# Mutations in an antibody Fv directed at a bacterial 4Fe-4S ferredoxin

The target was a bacterial 4Fe-4S ferredoxin (iron-sulfur binding domain protein), or a domain of it: MKYWRIPLDTDQIQVSKGIVYILEERCKGCGFCIEFCPRDVLEMARHYNVKGYHPPRVKKPEDCVNCHYCETICPDFAIYSVEAPAEPKPSEL

The starting Fv, numbered sequentially along each chain, was: VH: QVQLVQSGAEVKKPGASVKVSCKAFGYTSTSRAVHWVRQAPGQGLEWVGWILARLGGTNYAQKFQGRVTMTRDTSISTAYMELSRLRSDDTAVYYCARPDLSKPLTLIWGQGTMVTVSS VL: DIQMTQSPSSVSASVGDRVTIACRASESINNFLNWYQQRPGKAPQLLIYAASSLGSGVPSRFSGSGSGTDFTLTINSLQPEDFATYYCQQSKLISLTFGGGTKLEIK

This is the structural model for those sequences.
Amino acid sequence: MKYWRIPLDTDQIQVSKGIVYILEERCKGCGFCIEFCPRDVLEMARHYNVKGYHPPRVKKPEDCVNCHYCETICPDFAIYSVEAPAEPKPSEL
Amino acid sequence: QVQLVQSGAEVKKPGASVKVSCKAFGYTSTSRAVHWVRQAPGQGLEWVGWILARLGGTNYAQKFQGRVTMTRDTSISTAYMELSRLRSDDTAVYYCARPDLSKPLTLIWGQGTMVTVSS
Amino acid sequence: DIQMTQSPSSVSASVGDRVTIACRASESINNFLNWYQQRPGKAPQLLIYAASSLGSGVPSRFSGSGSGTDFTLTINSLQPEDFATYYCQQSKLISLTFGGGTKLEIK
Repeated sequence: MKYWRIPLDTDQIQVSKGIVYILEERCKGCGFCIEFCPRDVLEMARHYNVKGYHPPRVKKPEDCVNCHYCETICPDFAIYSVEAPAEPKPSEL
Repeated sequence: QVQLVQSGAEVKKPGASVKVSCKAFGYTSTSRAVHWVRQAPGQGLEWVGWILARLGGTNYAQKFQGRVTMTRDTSISTAYMELSRLRSDDTAVYYCARPDLSKPLTLIWGQGTMVTVSS
Repeated sequence: DIQMTQSPSSVSASVGDRVTIACRASESINNFLNWYQQRPGKAPQLLIYAASSLGSGVPSRFSGSGSGTDFTLTINSLQPEDFATYYCQQSKLISLTFGGGTKLEIK
């Protein structure tokens, strides 16, 4: 029987985390997702995709908050985000 | 710290145009979306549109399509909003706002520019 | 487009009172909601972000709650400096949509 009090709320700052996925072959290199990202998560890649454009790449994955702005602004449907999995509890190690 | 400094108050006659500027200062990159929001006296906040400060892409609220033009000058880190064919109900404080990277999905606001349209 | 409905439009209260302000979104915005305080002649100031997180330097008498479509700003033990107008704002979409505002006046 557990009689532990739940600690005072250590998650007072509730910010969801996201993982960005890029379908490079669809991208035409407009750069809108990079500039519009409110968390500065993206940058222009140095490489070309098969169509000869520089696609976006993730430079700060830890800063993504799963706002979906990148997919909303993308005219090519080449980028989206999903909710990141929760971090495992220490007792599961 | 990013600061947004806007141009001074303007008094215009109906039918004229006004161009408001918003200059960014600070250590962080200024290449971000800039929103424009207005507030008529005693009224709420109304989104006008946004511009991508570096790339120049725009999106305007439907109410302002055909009367608003947003531009920028990347060499001086300044965004502009121009509103044409002014009417008395365009009298408002016009704000620019940009993403605040320190807190998710929040904005840093300029001080506002009062535009008065009167005969 | 997401409509933000804020109530009441105004409230009259005394120093020390508890005040609650409601905001409703026309569709789910998860926790993507900000609250702003605006004093006359000033730009809006961030009060609450992500529905419940306090902005920098915001006193603990302010709190936000809710998710999905229904959100609440609560001010416990009103102070003289709290008499201002309060706005909710959705941050789910790339266009900005604000509630109509709640003017908090001294009784």

All structures and binding outcomes described here were predicted by computation rather than measured.

## Round 1: heavy-chain Arg32Ser and Leu55Gly

In silico, the affinity of the heavy-chain Arg32Ser/Leu55Gly variant declined sharply relative to the starting design, which served as the baseline. Arg32, in CDR-H1, had formed a salt bridge with target Asp40. Leu55, in CDR-H2, had rested against target Gly31, Phe32 and Glu35, with a backbone hydrogen bond to Glu35. The variant could not be placed reliably on the target. Losing the charge, losing the nonpolar side chain or loosening the loop with glycine could each have been responsible.

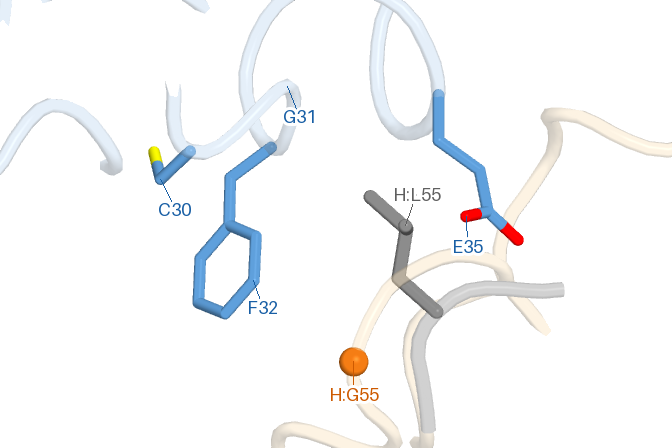
Heavy-chain Leu55Gly is overlaid on the earlier pose, with the old side chain in gray, the new residue in orange and target Gly31, Phe32 and Glu35 in blue. Here and below, any dashes link polar atoms that lie close in one sampled model; the discussion ignores those that don't recur across predictions.

## Round 2: light-chain Leu93Thr and Ile94Arg

The predicted outcome of light-chain Leu93Thr with Ile94Arg was a large loss of binding. Within CDR-L3, Leu93 had only grazed target Tyr69, whereas Ile94 had sat against target Phe36, Tyr69 and Thr72. No dependable pose emerged. A charged arginine on this largely nonpolar patch seemed the likelier cause, although the mutations were not separated.

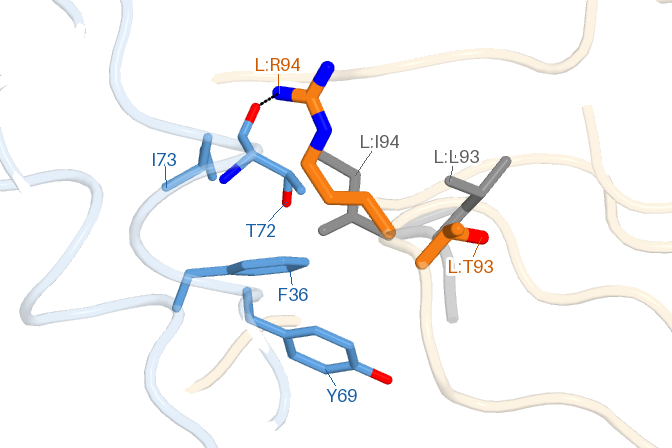
Light-chain Ile94Arg and Leu93Thr are shown with target Phe36, Tyr69, Thr72 and Ile73.

## Round 3: light-chain Ile94Leu

Swapping in light-chain Ile94Leu was predicted to leave the Fv a stronger binder. Leucine kept the contacts with target Phe36, Tyr69 and Thr72 and also reached Ile73. It matches isoleucine in size but branches one carbon farther from the backbone, which probably let it cover the hydrophobic patch more fully. This variant became the baseline.

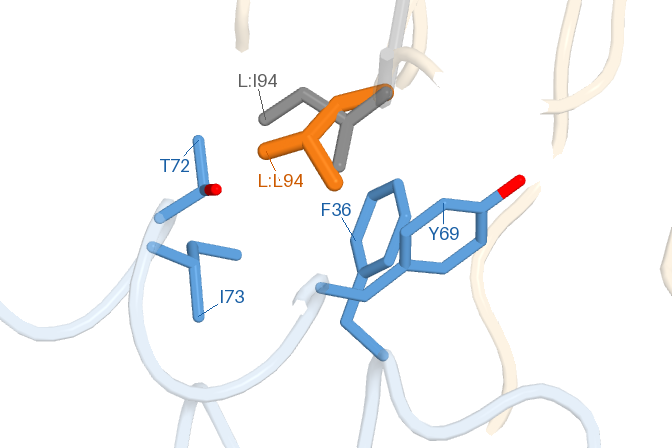
Light-chain Ile94Leu is shown with target Phe36, Tyr69, Thr72 and Ile73.

## Round 4: light-chain Ser91Glu and Leu94Ile

With light-chain Ser91Glu and Leu94Ile in place, modelled binding fell steeply. Ser91 had made a backbone hydrogen bond to target Tyr69, and the variant had no trustworthy pose. Leu94Ile merely restored the starting residue, which had supported a defined complex, so the collapse pointed to Glu91. Its longer, charged side chain was presumably hard to accommodate near Tyr69.

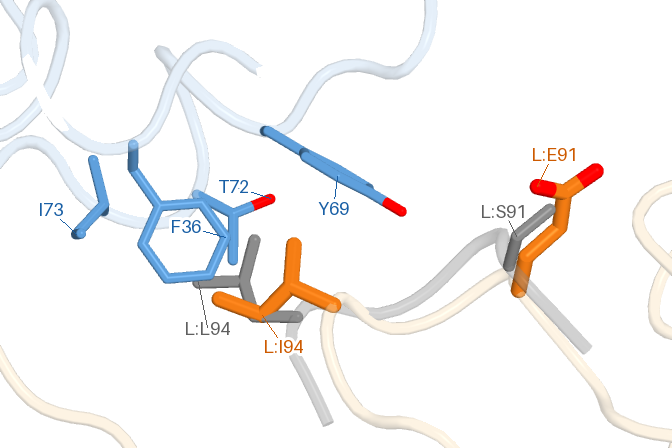
Light-chain Leu94Ile and Ser91Glu are overlaid on the earlier pose beside target Phe36, Tyr69, Thr72 and Ile73.

## Round 5: heavy-chain Leu52Ile

Heavy-chain Leu52Ile was predicted to be highly detrimental to binding relative to the baseline. Leu52, in CDR-H2, had lain against Phe32, Glu35 and Phe36 of a target helix, but with isoleucine the complex was no longer well defined. Because size and hydrophobicity hardly changed, the site appeared to depend on side-chain shape.

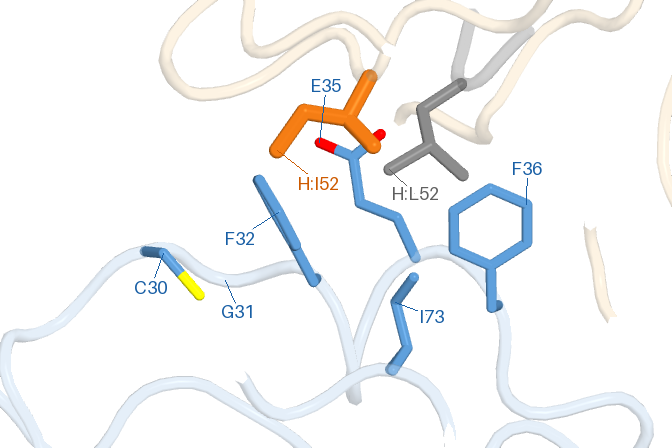
Heavy-chain Leu52Ile is shown with target Phe32, Glu35, Phe36 and Ile73.

## Round 6: heavy-chain Ser31Lys and light-chain Leu94Thr

The computed affinity of the variant carrying heavy-chain Ser31Lys and light-chain Leu94Thr dropped far below the baseline. Ser31 had made only glancing contact with target Glu35, while Leu94 had covered target Phe36, Tyr69, Thr72 and Ile73. Shorter and more polar, threonine may have left that patch underfilled, but no reliable pose was obtained, and the lysine may also have contributed.

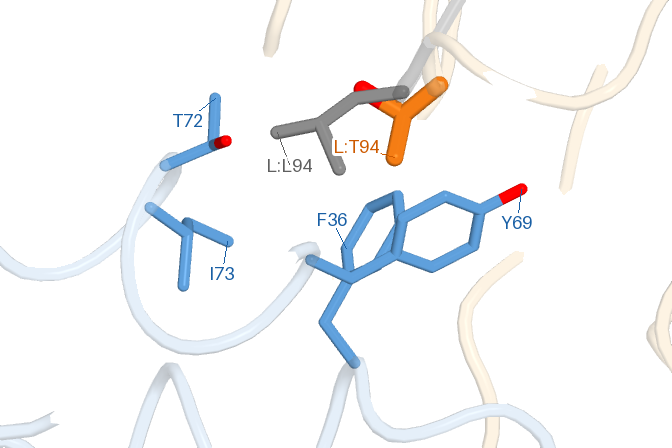
Light-chain Leu94Thr is overlaid on the earlier pose beside target Phe36, Tyr69, Thr72 and Ile73.

## Round 7: heavy-chain Gly57Ile and light-chain Ser91Leu

Heavy-chain Gly57Ile with light-chain Ser91Leu resulted in a large predicted loss of binding. Gly57 had just brushed target Phe32, and Ser91 had made its backbone hydrogen bond to target Tyr69. The variant's position on the target was uncertain. Both mutations added bulk, so crowding at either site was plausible.

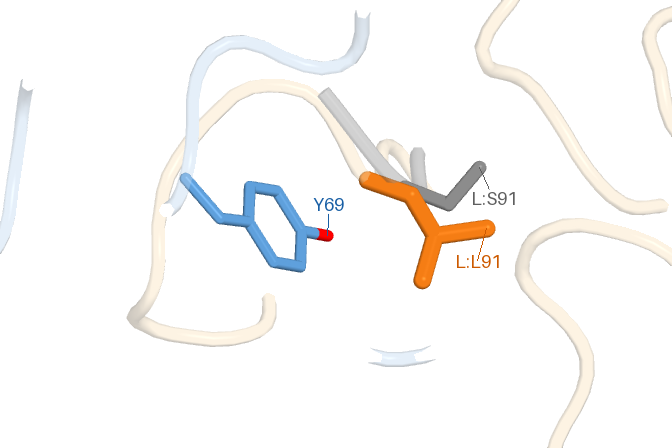
Light-chain Ser91Leu is shown with target Tyr69.

## Round 8: heavy-chain Leu52Tyr

Introducing heavy-chain Leu52Tyr was expected to make the Fv a much weaker binder. Leucine's fit against target Phe32, Glu35 and Phe36 gave way to no convincing arrangement. Although neighbouring phenylalanines can favor another aromatic ring, tyrosine was probably too large and rigid for this space.

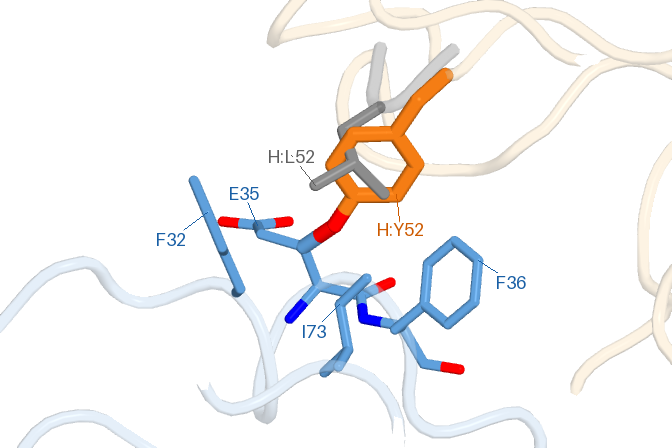
Heavy-chain Leu52Tyr is shown with target Phe32, Glu35, Phe36 and Ile73.

## Round 9: heavy-chain Thr30Gln

With heavy-chain Thr30Gln in place, predicted binding rose. Thr30 had made no lasting contact, whereas the longer glutamine lay against target Ile34 and Glu43 and formed a backbone hydrogen bond to Asp40.

Its CDR-H1 neighbours gained hydrogen bonds too: Ser29 to target Asp40, Ser31 to the Asp40 backbone, and Ala33 to target Glu35, backbone to backbone. The benefit therefore seemed to come from seating the whole loop more closely. The mutation joined light-chain Ile94Leu in the baseline.

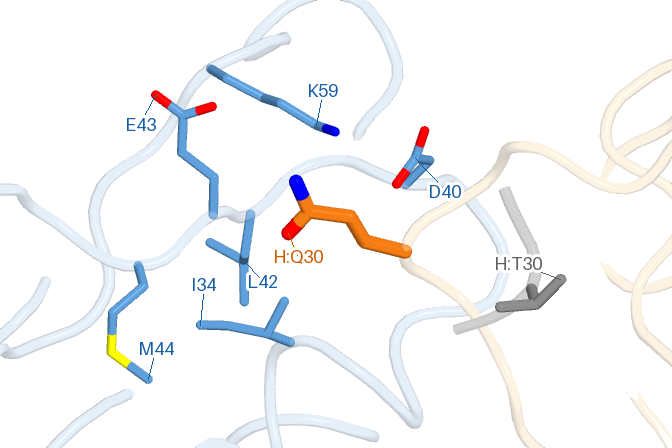
Heavy-chain Thr30Gln is shown near target Ile34, Asp40 and Glu43, with the previous binder overlaid on the new pose.

## Round 10: heavy-chain Arg32Lys

Heavy-chain Arg32Lys was computed to be detrimental to binding. In the current baseline, Arg32 lay against target Glu35 and shared a backbone hydrogen bond with it. Lysine instead formed a salt bridge with target Asp40 and a hydrogen bond to the Cys37 backbone. Meanwhile, heavy-chain Gln30 lost its bond to Asp40, and Ser31 its bonds to the Cys37 and Asp40 backbones. The salt bridge apparently did not repay this disruption.

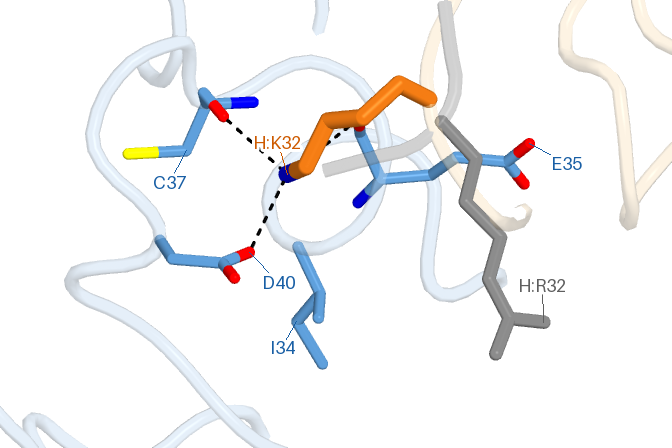
Heavy-chain Arg32Lys is shown with target Ile34, Glu35, Cys37 and Asp40.

## Round 11: heavy-chain Leu52Arg

In silico, the heavy-chain Leu52Arg variant's affinity declined greatly from the baseline. Arginine might in principle have paired with target Glu35, but no credible complex was found. As with isoleucine and tyrosine, the likely problem was the loss of leucine's close fit against target Phe32 and Phe36, here compounded by a charge.

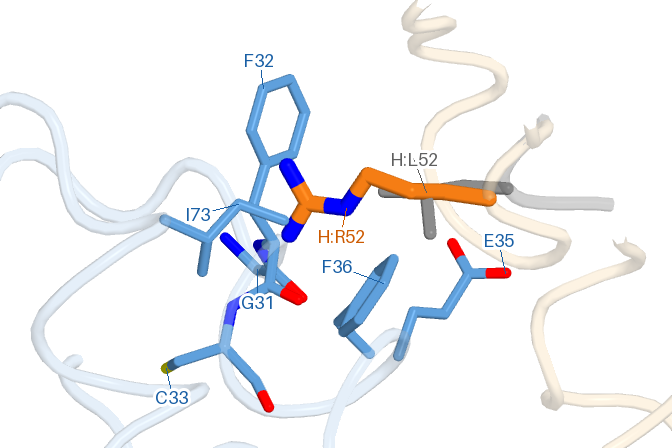
Heavy-chain Leu52Arg is overlaid on the earlier pose beside target Phe32, Glu35 and Phe36.

## Round 12: heavy-chain Leu101Tyr

The modelled outcome of heavy-chain Leu101Tyr was a large loss of binding. Leu101, in CDR-H3, had rested on target Arg39 and Asp40. Tyrosine kept the backbone hydrogen bond to Arg39 but lay against Pro38 and Asp40. Although heavy-chain Ser31 gained contact with target Glu35, its hydrogen bond to Cys37 disappeared, as did those from heavy-chain Ser29 and Gln30 to Asp40. The ring may thus have unsettled CDR-H1, which bound the same target loop.

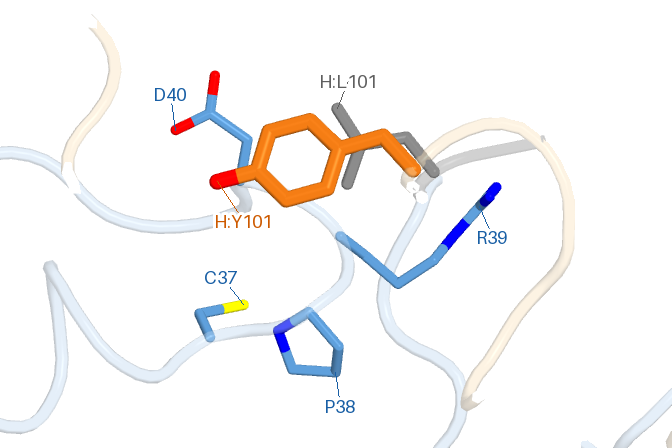
Heavy-chain Leu101Tyr is shown with target Cys37, Pro38, Arg39 and Asp40.

## Round 13: heavy-chain Leu101Trp and Leu105Phe

Swapping in heavy-chain Leu101Trp and Leu105Phe left a far weaker predicted binder. Trp101 still touched target Arg39 but lost the hydrogen bond to it and the contact with Asp40. Phe105 retained target Cys67 and Tyr69 but gave up Pro38 and Val65.

The Fv shifted, bringing heavy-chain Trp50 and light-chain Leu94 against target Phe32 and breaking CDR-H1 hydrogen bonds to Cys37 and Asp40. Either ring, or both, may have been too bulky for the earlier orientation.

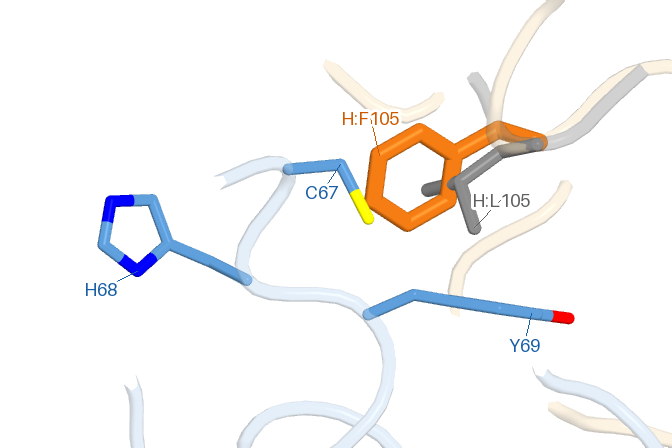
Heavy-chain Leu105Phe is shown near target Cys67, His68 and Tyr69, with the previous binder overlaid on the new pose.

## Round 14: heavy-chain Ser29Lys

With heavy-chain Ser29Lys in place, computed binding fell. Serine had hydrogen-bonded to target Asp40, whereas lysine found no stable partner despite its complementary charge. The bonds from heavy-chain Gln30 to Asp40 and from Ser31 to the Cys37 and Asp40 backbones also vanished, suggesting a disturbance of the whole loop.

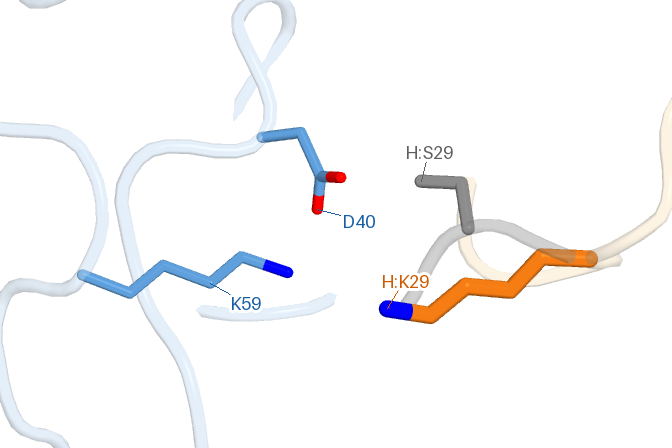
Heavy-chain Ser29Lys is shown with target Asp40 and Lys59.

## Round 15: heavy-chain Arg32Asn and light-chain Ser91Thr

Heavy-chain Arg32Asn with light-chain Ser91Thr was predicted to be beneficial for binding. Asn32 preserved arginine's packing and backbone hydrogen bond with target Glu35, and Thr91 preserved the backbone hydrogen bond to target Tyr69. Heavy-chain Ser29 lost its hydrogen bond to target Asp40, which was evidently dispensable. These contacts did not explain the gain, and neither mutation could be credited alone. Both were kept.

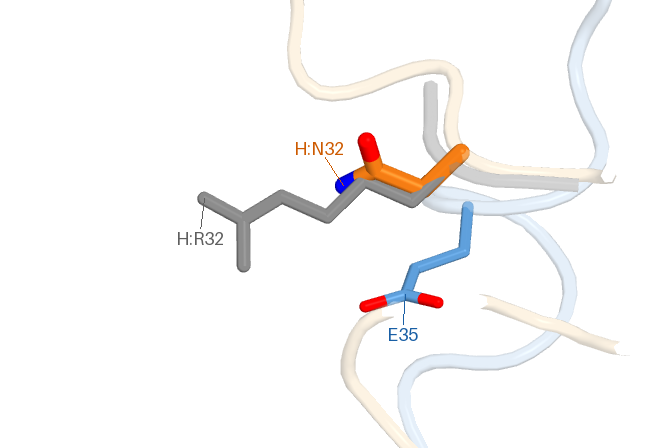
Heavy-chain Arg32Asn is shown with target Glu35.

## Heavy-chain Thr30Gln and Arg32Asn with light-chain Ser91Thr and Ile94Leu

The best design combined these four mutations, had a confidently modelled interface and was predicted to bind far better than the starting Fv: VH: QVQLVQSGAEVKKPGASVKVSCKAFGYTSQSNAVHWVRQAPGQGLEWVGWILARLGGTNYAQKFQGRVTMTRDTSISTAYMELSRLRSDDTAVYYCARPDLSKPLTLIWGQGTMVTVSS VL: DIQMTQSPSSVSASVGDRVTIACRASESINNFLNWYQQRPGKAPQLLIYAASSLGSGVPSRFSGSGSGTDFTLTINSLQPEDFATYYCQQTKLLSLTFGGGTKLEIK

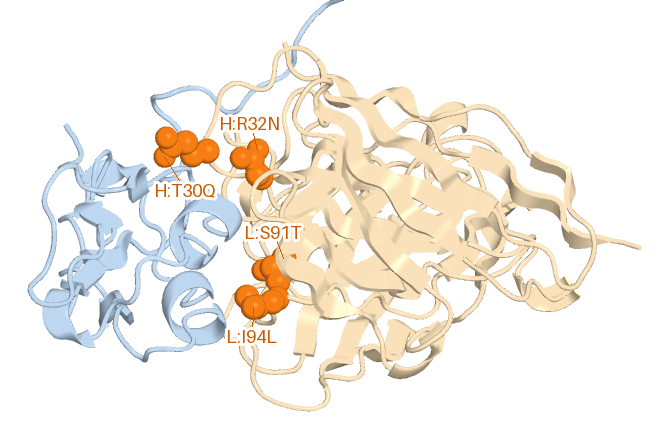
The final complex is shown with the target in pale blue, the Fv in pale orange and the mutated side chains as orange spheres.

The predictions favored a closely fitted hydrophobic core around target Phe32, Phe36, Tyr69 and Ile73. Leucine was the best residue tried at both heavy-chain 52 and light-chain 94, where even isoleucine fared worse. Heavy-chain Ala33, Trp50 and Leu55 completed this core, while heavy-chain Pro99, Leu101, Pro104 and Leu105 and light-chain Phe32 covered the target loops around Pro38 and Cys67. Of these supporting residues, only Leu101 was tested alone.

At the polar edge, from target Glu35 to Asp40, the predictions favored neutral hydrogen-bonding residues, namely heavy-chain Ser29, Gln30, Ser31 and Asn32, held largely by bonds involving the backbone. Light-chain 91 appeared to suit a small hydroxyl side chain.

The predictions disfavored aromatic replacements for the interface leucines, charged or polar residues in the core, and lysine in CDR-H1 despite the nearby acidic residues. A new contact, even a salt bridge, did not raise predicted binding when the backbone hydrogen bonds of CDR-H1 to target Cys37 and Asp40 were lost in exchange.